# Shaping an antibody against a BrnT family toxin

The target is a bacterial toxin of the BrnT family. The binding site spans strands, loops and helical segments, mixing hydrophobic and charged side chains.

Target sequence: MDDGSFQWDGDKAARNVAVHGITFETARSVFRDPFALEWTDTREAYGEERYVILGMVENRLLYVVYTLRGEAIRIISARGAEPQERRRYHDDNA

The binder is an antibody Fv with a heavy chain (HC) and a light chain (LC), each numbered sequentially.

Starting design: VH: QVQLVQSGAEVKKPGASVKVSCKASGYTFTSFFIHWVRQAPGQGLEWMGYIDPENGNTKYNEKFRGKATMTSDTSASTAYMELSSLRSDDTAVYYCARSLVLKREFSYWGQGTTVTVSS VL: DIVMTQSPSTLSASVGDRVTITCKASQDVEFRLAWYQQKPGKAPKLLISDIKKLQSGVPSRFSGSGSGTEFTLTISSLQPDDFATYFCQQSLRLPSTFGQGTKLEIK

Predicted starting complex, target first:
Amino acid sequence: MDDGSFQWDGDKAARNVAVHGITFETARSVFRDPFALEWTDTREAYGEERYVILGMVENRLLYVVYTLRGEAIRIISARGAEPQERRRYHDDNA
Amino acid sequence: QVQLVQSGAEVKKPGASVKVSCKASGYTFTSFFIHWVRQAPGQGLEWMGYIDPENGNTKYNEKFRGKATMTSDTSASTAYMELSSLRSDDTAVYYCARSLVLKREFSYWGQGTTVTVSS
Amino acid sequence: DIVMTQSPSTLSASVGDRVTITCKASQDVEFRLAWYQQKPGKAPKLLISDIKKLQSGVPSRFSGSGSGTEFTLTISSLQPDDFATYFCQQSLRLPSTFGQGTKLEIK
Repeated sequence: MDDGSFQWDGDKAARNVAVHGITFETARSVFRDPFALEWTDTREAYGEERYVILGMVENRLLYVVYTLRGEAIRIISARGAEPQERRRYHDDNA
Repeated sequence: QVQLVQSGAEVKKPGASVKVSCKASGYTFTSFFIHWVRQAPGQGLEWMGYIDPENGNTKYNEKFRGKATMTSDTSASTAYMELSSLRSDDTAVYYCARSLVLKREFSYWGQGTTVTVSS
Repeated sequence: DIVMTQSPSTLSASVGDRVTITCKASQDVEFRLAWYQQKPGKAPKLLISDIKKLQSGVPSRFSGSGSGTEFTLTISSLQPDDFATYFCQQSLRLPSTFGQGTKLEIK
């Protein structure tokens, strides 16, 4: 999928739904959370820099991994936040 | 082809207000944040705040709270910034710029609108 | 607020020179560091994002480096088109803040 602003691999998106129950269509809304936390994903050292955004979508806190392709955002994976990540989100926004 | 076209230069007296427009084209207006940036004569750039055209949400740099009001008209693909109670130190060029991600750099800018406030 | 401090404020150089502009942040800005070029009467133009990622259409003589709180913009062989004012920007935290600018002038 590629609409000029967002991209993703259709097979990865389907796998993400199967594993995490989250569509990349839903995940793209994470970029609208003004309280979202972001950092570099250093766990992935291969080929290109990856970023994490932790943000609220429809009362769910999502952990979304993405990379940049020009101005466009390429979504790599999306899952629900874990308890430690939820605490970080609330503590850093206190 | 992404464009942000701003309204023309304005000359105002102290105490007046001014409303600057920023008309967007070449993309889905509601998908991007619109930021406003000020540059006083011979000075650097100051971020003033943003509007999210999708929902009307705004956030202002505290320096400009009460001075600037940011709005948008999605049917016209246009963002606005109104400056109230103008003073001579409000003389500046005012830019609009867009971003897909709120906390990132601006790859597209309007041409700027010069606002001159003089007695 | 994160304060961005550029040095030098004005830099005089000749065509063909290698020039370096420094930007220092008051706090760690991670990868959220961008560089802009601005010519008189024009809007800023984004040159580099994410410390070192060159934007489309920007000549390869421009490069960025640095980490944490200290960053550099380098022009390896100065061309006539490069005489302008340069700004760094952090976008990690709101309010997003810019350096005060470095005016690059012909010697």

Every structure and binding outcome here comes from computation, not measurement. At the start, HC Phe33, Asp52 and Glu54 surround target Arg32, CDR-H3 lies against target Phe6, Phe31, Pro34 and Ile73, and CDR-L1 meets target Glu38 and Thr40. Each variant is built on and compared with the reference, the best design so far.

## The heavy-chain loops

Can HC phenylalanine 32 to tyrosine be regarded as beneficial? The phenylalanine only grazes target Ser5, Arg32 and Glu71.

Result: Yes, it is predicted to be beneficial, and it joins the reference. The tyrosine hydrogen-bonds to target Ser5, while HC Ser107 loses its bond to target Glu71. The added hydroxyl probably turns a loose contact into a specific one.

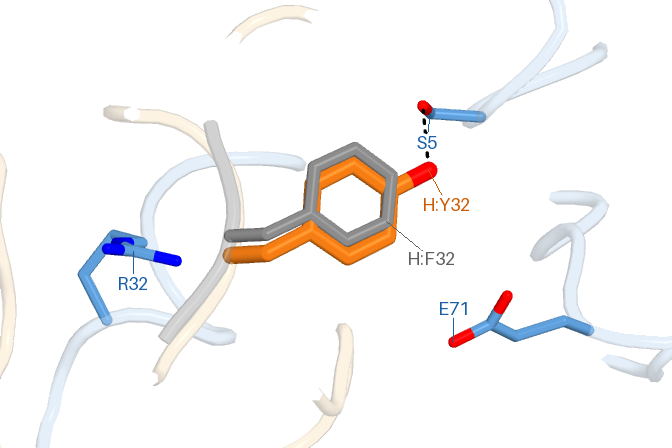
HC phenylalanine 32 (gray) to tyrosine (orange), with target Ser5, Arg32 and Glu71 (blue). Throughout, dashed lines are the polar contacts of just the one model drawn; only those that persist from model to model count as bonds in the text.

Is there any benefit from HC lysine 103 to leucine? The lysine brushes target Ala36.

Result: None, it is a predicted liability. Leucine finds no lasting contact, and the contacts alone do not explain the loss.

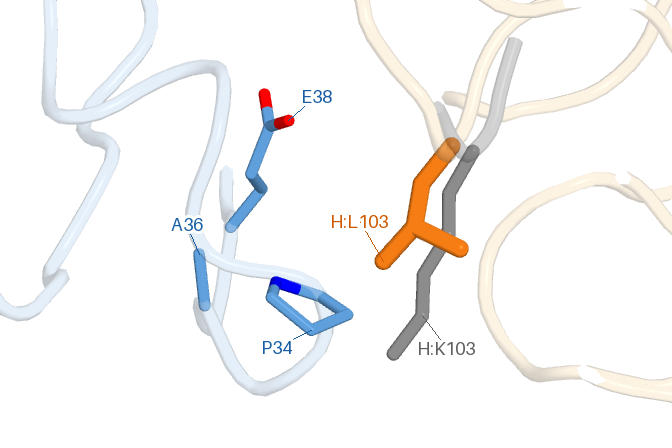
HC lysine 103 to leucine, with target Pro34, Ala36 and Glu38.

How does HC tyrosine 50 to valine alter recognition? The tyrosine just reaches target Pro34.

Result: Modelled recognition worsens. Valine makes no stable contact, so the larger ring may fill space or support neighbouring loops.

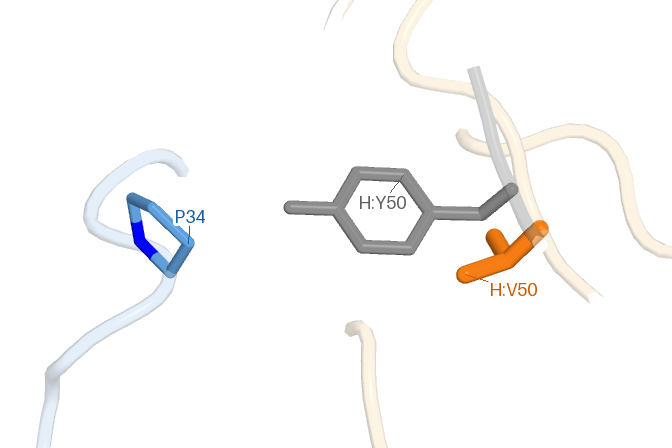
HC tyrosine 50 to valine, with target Pro34.

Would binding strengthen with HC tyrosine 32 to alanine and HC aspartate 52 to glutamate? The tyrosine hydrogen-bonds to target Ser5, and the aspartate forms a salt bridge with target Arg32.

Result: No, it is predicted to weaken greatly. No reliable model of the complex emerges. Removing the ring or lengthening the acid could each be responsible.

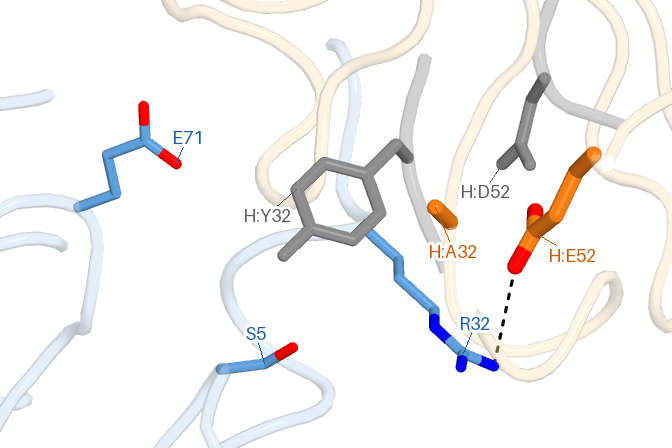
HC tyrosine 32 to alanine and aspartate 52 to glutamate, with target Ser5, Arg32 and Glu71.

## The light-chain edge and CDR-H3

Is the variant with LC glutamate 30 to leucine the better binder? The glutamate lightly touches target Glu38 and Trp39.

Result: No, it is predicted to be far worse. Leucine only skims target Glu38, though HC Arg104 gains a hydrogen bond to target Tyr66. A greasy side chain may suit this polar edge poorly.

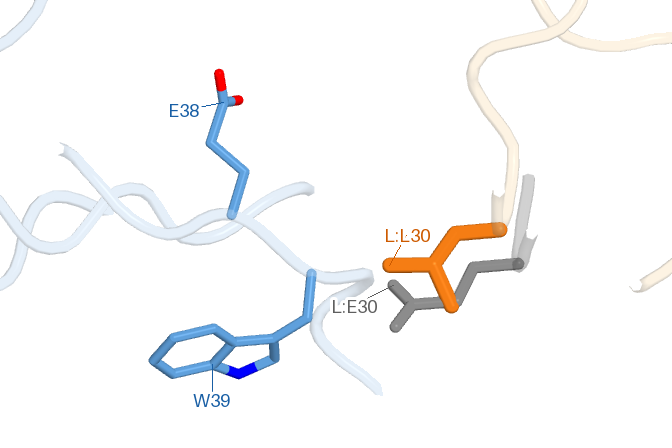
LC glutamate 30 to leucine, with target Glu38 and Trp39.

Are HC tyrosine 50 to tryptophan and HC leucine 100 to tyrosine together positive, negative or null for affinity? Tyr50 grazes target Pro34, and Leu100 rests against target Ser5, Phe6 and Ile73.

Result: Strongly negative, as modelled. The tryptophan has no steady contact, and the new tyrosine trades target Ile73 for a hydrogen bond to target Arg28. Among other rearrangements, the salt bridge from HC Arg98 to target Glu71 breaks. Extra bulk at either position may be the cause.

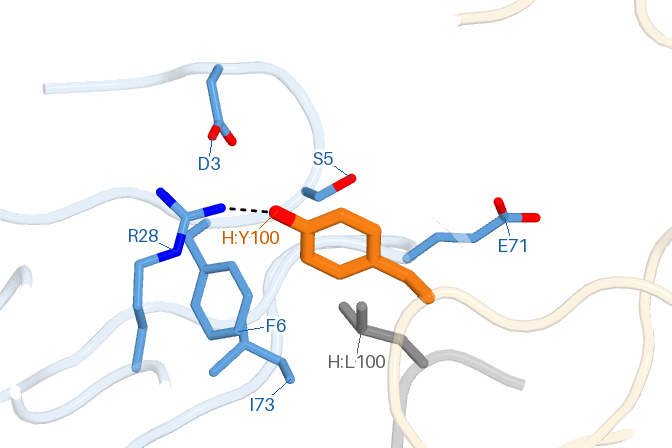
HC leucine 100 to tyrosine, with target Ser5, Phe6, Arg28 and Ile73.

Can HC lysine 103 to serine be considered beneficial? The lysine makes only glancing contact with target Ala36.

Result: No, it is predicted to be detrimental. Serine hydrogen-bonds to target Glu38 and CDR-L1 gains contacts, but LC Asp50 loses its bond to target Tyr51. The gains apparently fail to offset what is given up.

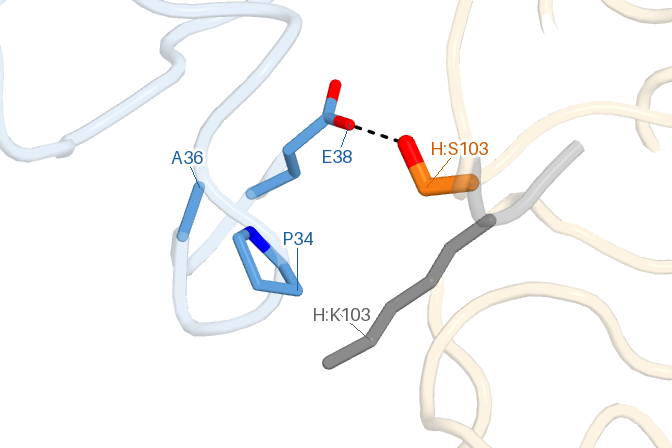
HC lysine 103 to serine, with target Pro34, Ala36 and Glu38.

Is there any benefit from HC valine 101 to threonine with HC leucine 102 to proline? The valine sits against target Phe31 and Ile73, the leucine against target Pro34.

Result: Yes, a predicted benefit, and both substitutions enter the reference. The binder shifts: threonine keeps target Phe31, and proline meets target Arg32 and Pro34. HC Lys103 now bonds to the target Pro34 backbone and HC Ser107 regains target Glu71, while HC Thr30 and Ser31 lose their backbone bonds to target Arg32. Proline may stiffen the loop usefully, but neither substitution is tested alone.

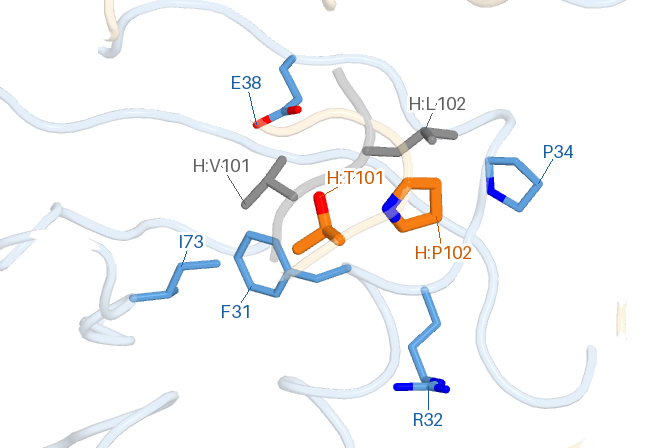
HC valine 101 to threonine and leucine 102 to proline, with target Phe31, Arg32, Pro34 and Ile73.

## The hydrophobic patch and surrounding loops

How do LC phenylalanine 31 to tyrosine and LC arginine 93 to lysine alter recognition? The phenylalanine lies against target Glu38, Trp39 and Tyr51, and the arginine bonds to the target Asp92 backbone.

Result: Predicted recognition worsens sharply. Tyrosine keeps the packing and adds hydrogen bonds to target Glu38 and Tyr66, but lysine has no stable partner. Losing arginine's reach may matter, as may burying a hydroxyl.

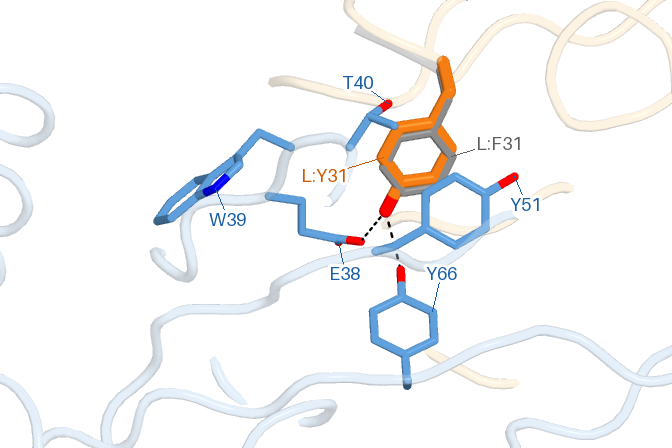
LC phenylalanine 31 to tyrosine, with target Glu38, Trp39, Tyr51 and Tyr66.

Would binding strengthen with HC asparagine 55 to aspartate? The asparagine has no lasting target contact.

Result: No, it is expected to stay about the same, and the reference stands. Aspartate also lacks a partner, which probably explains why its charge matters little.

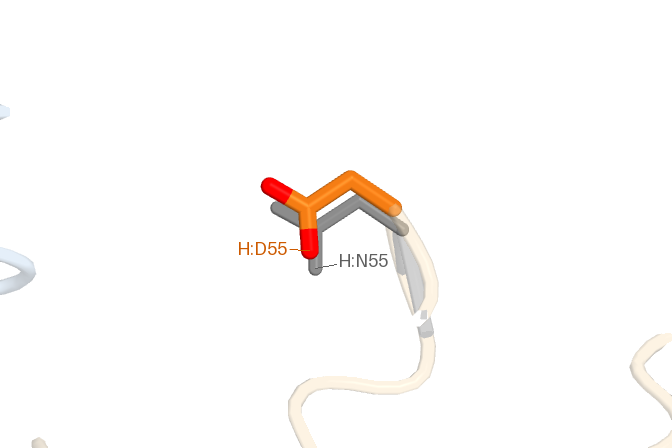
HC asparagine 55 to aspartate, with no target residue near enough to draw.

Is the variant with HC leucine 100 to tryptophan the better binder? The leucine now nestles against target Ser5 and Ile73.

Result: No, it is predicted to be much worse. Tryptophan reaches target Phe6, Phe31 and Ile73, but HC Arg98 and Ser107 let go of target Glu71, and HC Arg104 leaves target Leu68. The large ring seems to displace the rest of the loop.

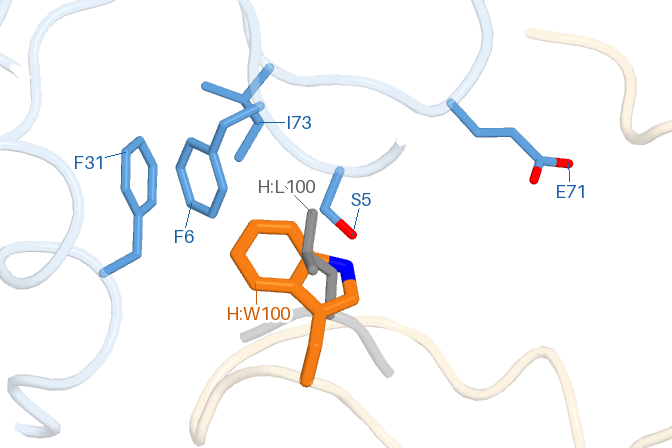
HC leucine 100 to tryptophan, with target Phe6, Phe31, Glu71 and Ile73.

How do HC threonine 101 to valine and HC proline 102 to methionine rate for affinity? The threonine touches target Phe31, the proline target Arg32 and Pro34.

Result: Strongly negative, by prediction. Valine keeps target Phe31, methionine meets target Asp33 and Pro34, and HC Lys103 stops packing against that target proline. This fits a shaping role for HC Pro102, although the threonine could also contribute.

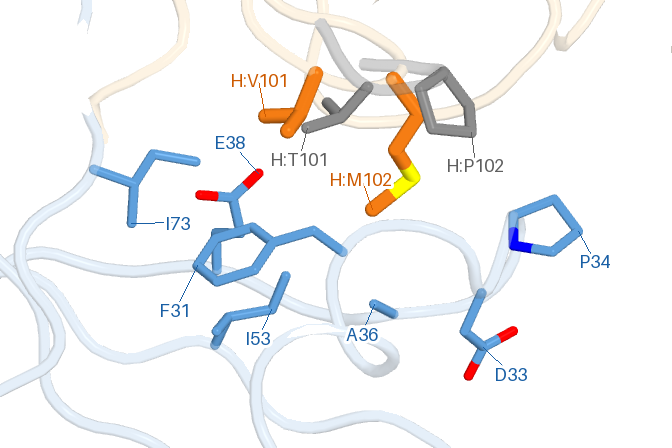
HC threonine 101 to valine and proline 102 to methionine, with target Phe31, Asp33 and Pro34.

Can LC leucine 92 to threonine with LC leucine 94 to glutamine be regarded as beneficial? The leucines brush target Glu38 and Pro34, respectively.

Result: No, the pair is computed to be highly detrimental. Threonine has no steady contact, glutamine still skims target Pro34, and LC Arg93 loses its bond to the target Asp92 backbone. The flanking leucines may hold that arginine in place.

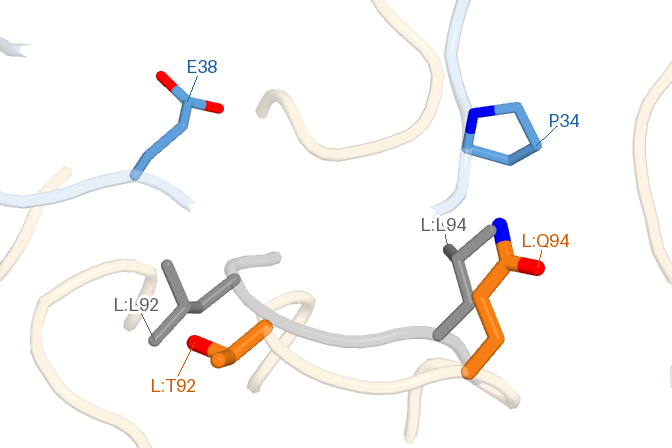
LC leucine 92 to threonine and leucine 94 to glutamine, with target Pro34 and Glu38.

## Along target Pro34 to Trp39

Is there any benefit from HC lysine 103 to proline with HC serine 107 to aspartate? The lysine bonds to the backbone of target Pro34 and Ala36, the serine to target Glu71.

Result: None, the pair is a severe predicted liability. The binder cannot be placed with confidence. Proline may distort the loop, and aspartate may repel target Glu71.

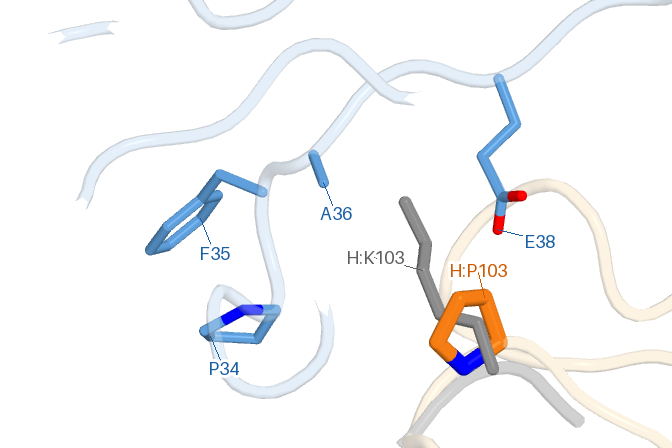
HC lysine 103 to proline, with target Pro34, Phe35, Ala36 and Glu38.

How do HC lysine 103 to leucine and LC lysine 52 to tyrosine alter recognition? The former lysine holds the target backbone at Pro34 and Ala36, and the latter forms a salt bridge with target Glu49.

Result: Predicted recognition is essentially unchanged, and the reference stays. Leucine leans on target Ala36, while tyrosine has no stable contact. Leucine hurt earlier, so its packing in the shifted pose, or the accompanying tyrosine, may compensate here.

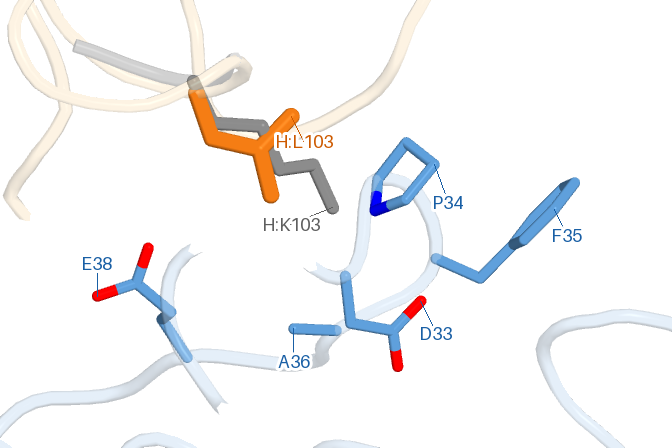
HC lysine 103 to leucine, with target Pro34, Phe35, Ala36 and Glu38.

Would binding strengthen with LC glutamate 30 to serine? The glutamate now rests on target Trp39.

Result: No, modelled binding stays about the same, and glutamate is retained. Serine grazes target Glu38, Trp39 and Thr40. Given the earlier leucine result, polarity may matter more here than charge, though the reference has changed.

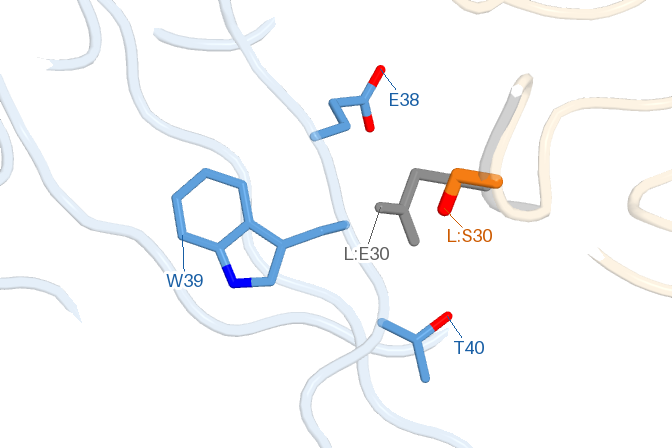
LC glutamate 30 to serine, with target Glu38, Trp39 and Thr40.

Are HC glutamate 105 to proline and LC arginine 32 to leucine together positive, negative or null for affinity? The glutamate has no lasting contact, and the arginine, originally salt-bridged to target Glu38, now hardly reaches it.

Result: Positive, by prediction, and both join the reference. Leucine packs against target Glu38, while proline makes no steady contact. HC Lys59 gains target Phe35, and HC Lys103 moves its packing from target Pro34 to Ala36 and Glu38. Closer packing, a stiffer loop or both could account for the gain.

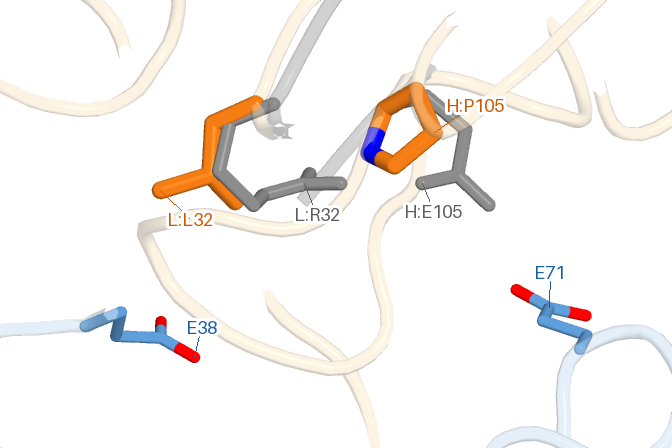
LC arginine 32 to leucine and HC glutamate 105 to proline, with target Glu38 and Glu71.

## The whole interface

The best design carries HC Tyr32, Thr101, Pro102 and Pro105 with LC Leu32, and is predicted to bind far better than the start.

Final design: VH: QVQLVQSGAEVKKPGASVKVSCKASGYTFTSYFIHWVRQAPGQGLEWMGYIDPENGNTKYNEKFRGKATMTSDTSASTAYMELSSLRSDDTAVYYCARSLTPKRPFSYWGQGTTVTVSS VL: DIVMTQSPSTLSASVGDRVTITCKASQDVEFLLAWYQQKPGKAPKLLISDIKKLQSGVPSRFSGSGSGTEFTLTISSLQPDDFATYFCQQSLRLPSTFGQGTKLEIK

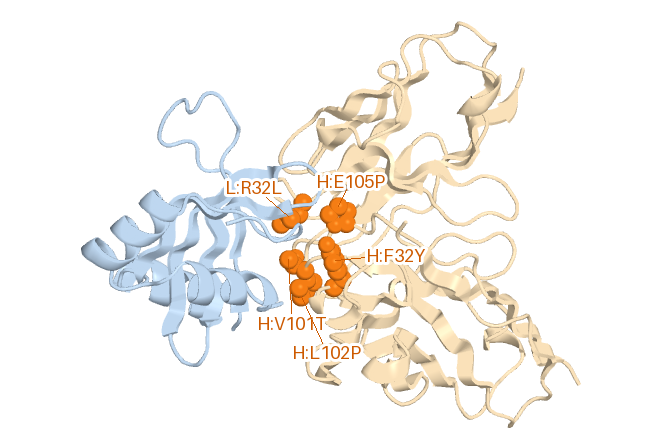
The final complex, with the target pale blue, the binder pale orange and the substituted side chains as orange spheres.

The predictions favor an aromatic ring and acids around target Arg32 (HC Phe33, Asp52 and Glu54), a tyrosine at HC 32 for target Ser5, and a base and a hydroxyl for target Glu71 (HC Arg98 and Ser107). CDR-H3 does best with a medium-sized hydrophobe at HC 100, threonine and proline together at HC 101 and 102, and lysine at HC 103, although leucine is tolerated there in one pairing.

On the light chain, they favor LC Phe31 against target Trp39 and Tyr51, LC Leu32 in combination with HC Pro105, a polar residue at LC 30, and LC Arg93, between its leucines, reaching target Asp92.

They disfavor large aromatics at HC 100, replacing HC Tyr50 with valine, leucine at LC 30, and proline at HC 103 combined with an acid at HC 107. New contacts alone are a poor guide, since several variants gain hydrogen bonds and still lose predicted affinity.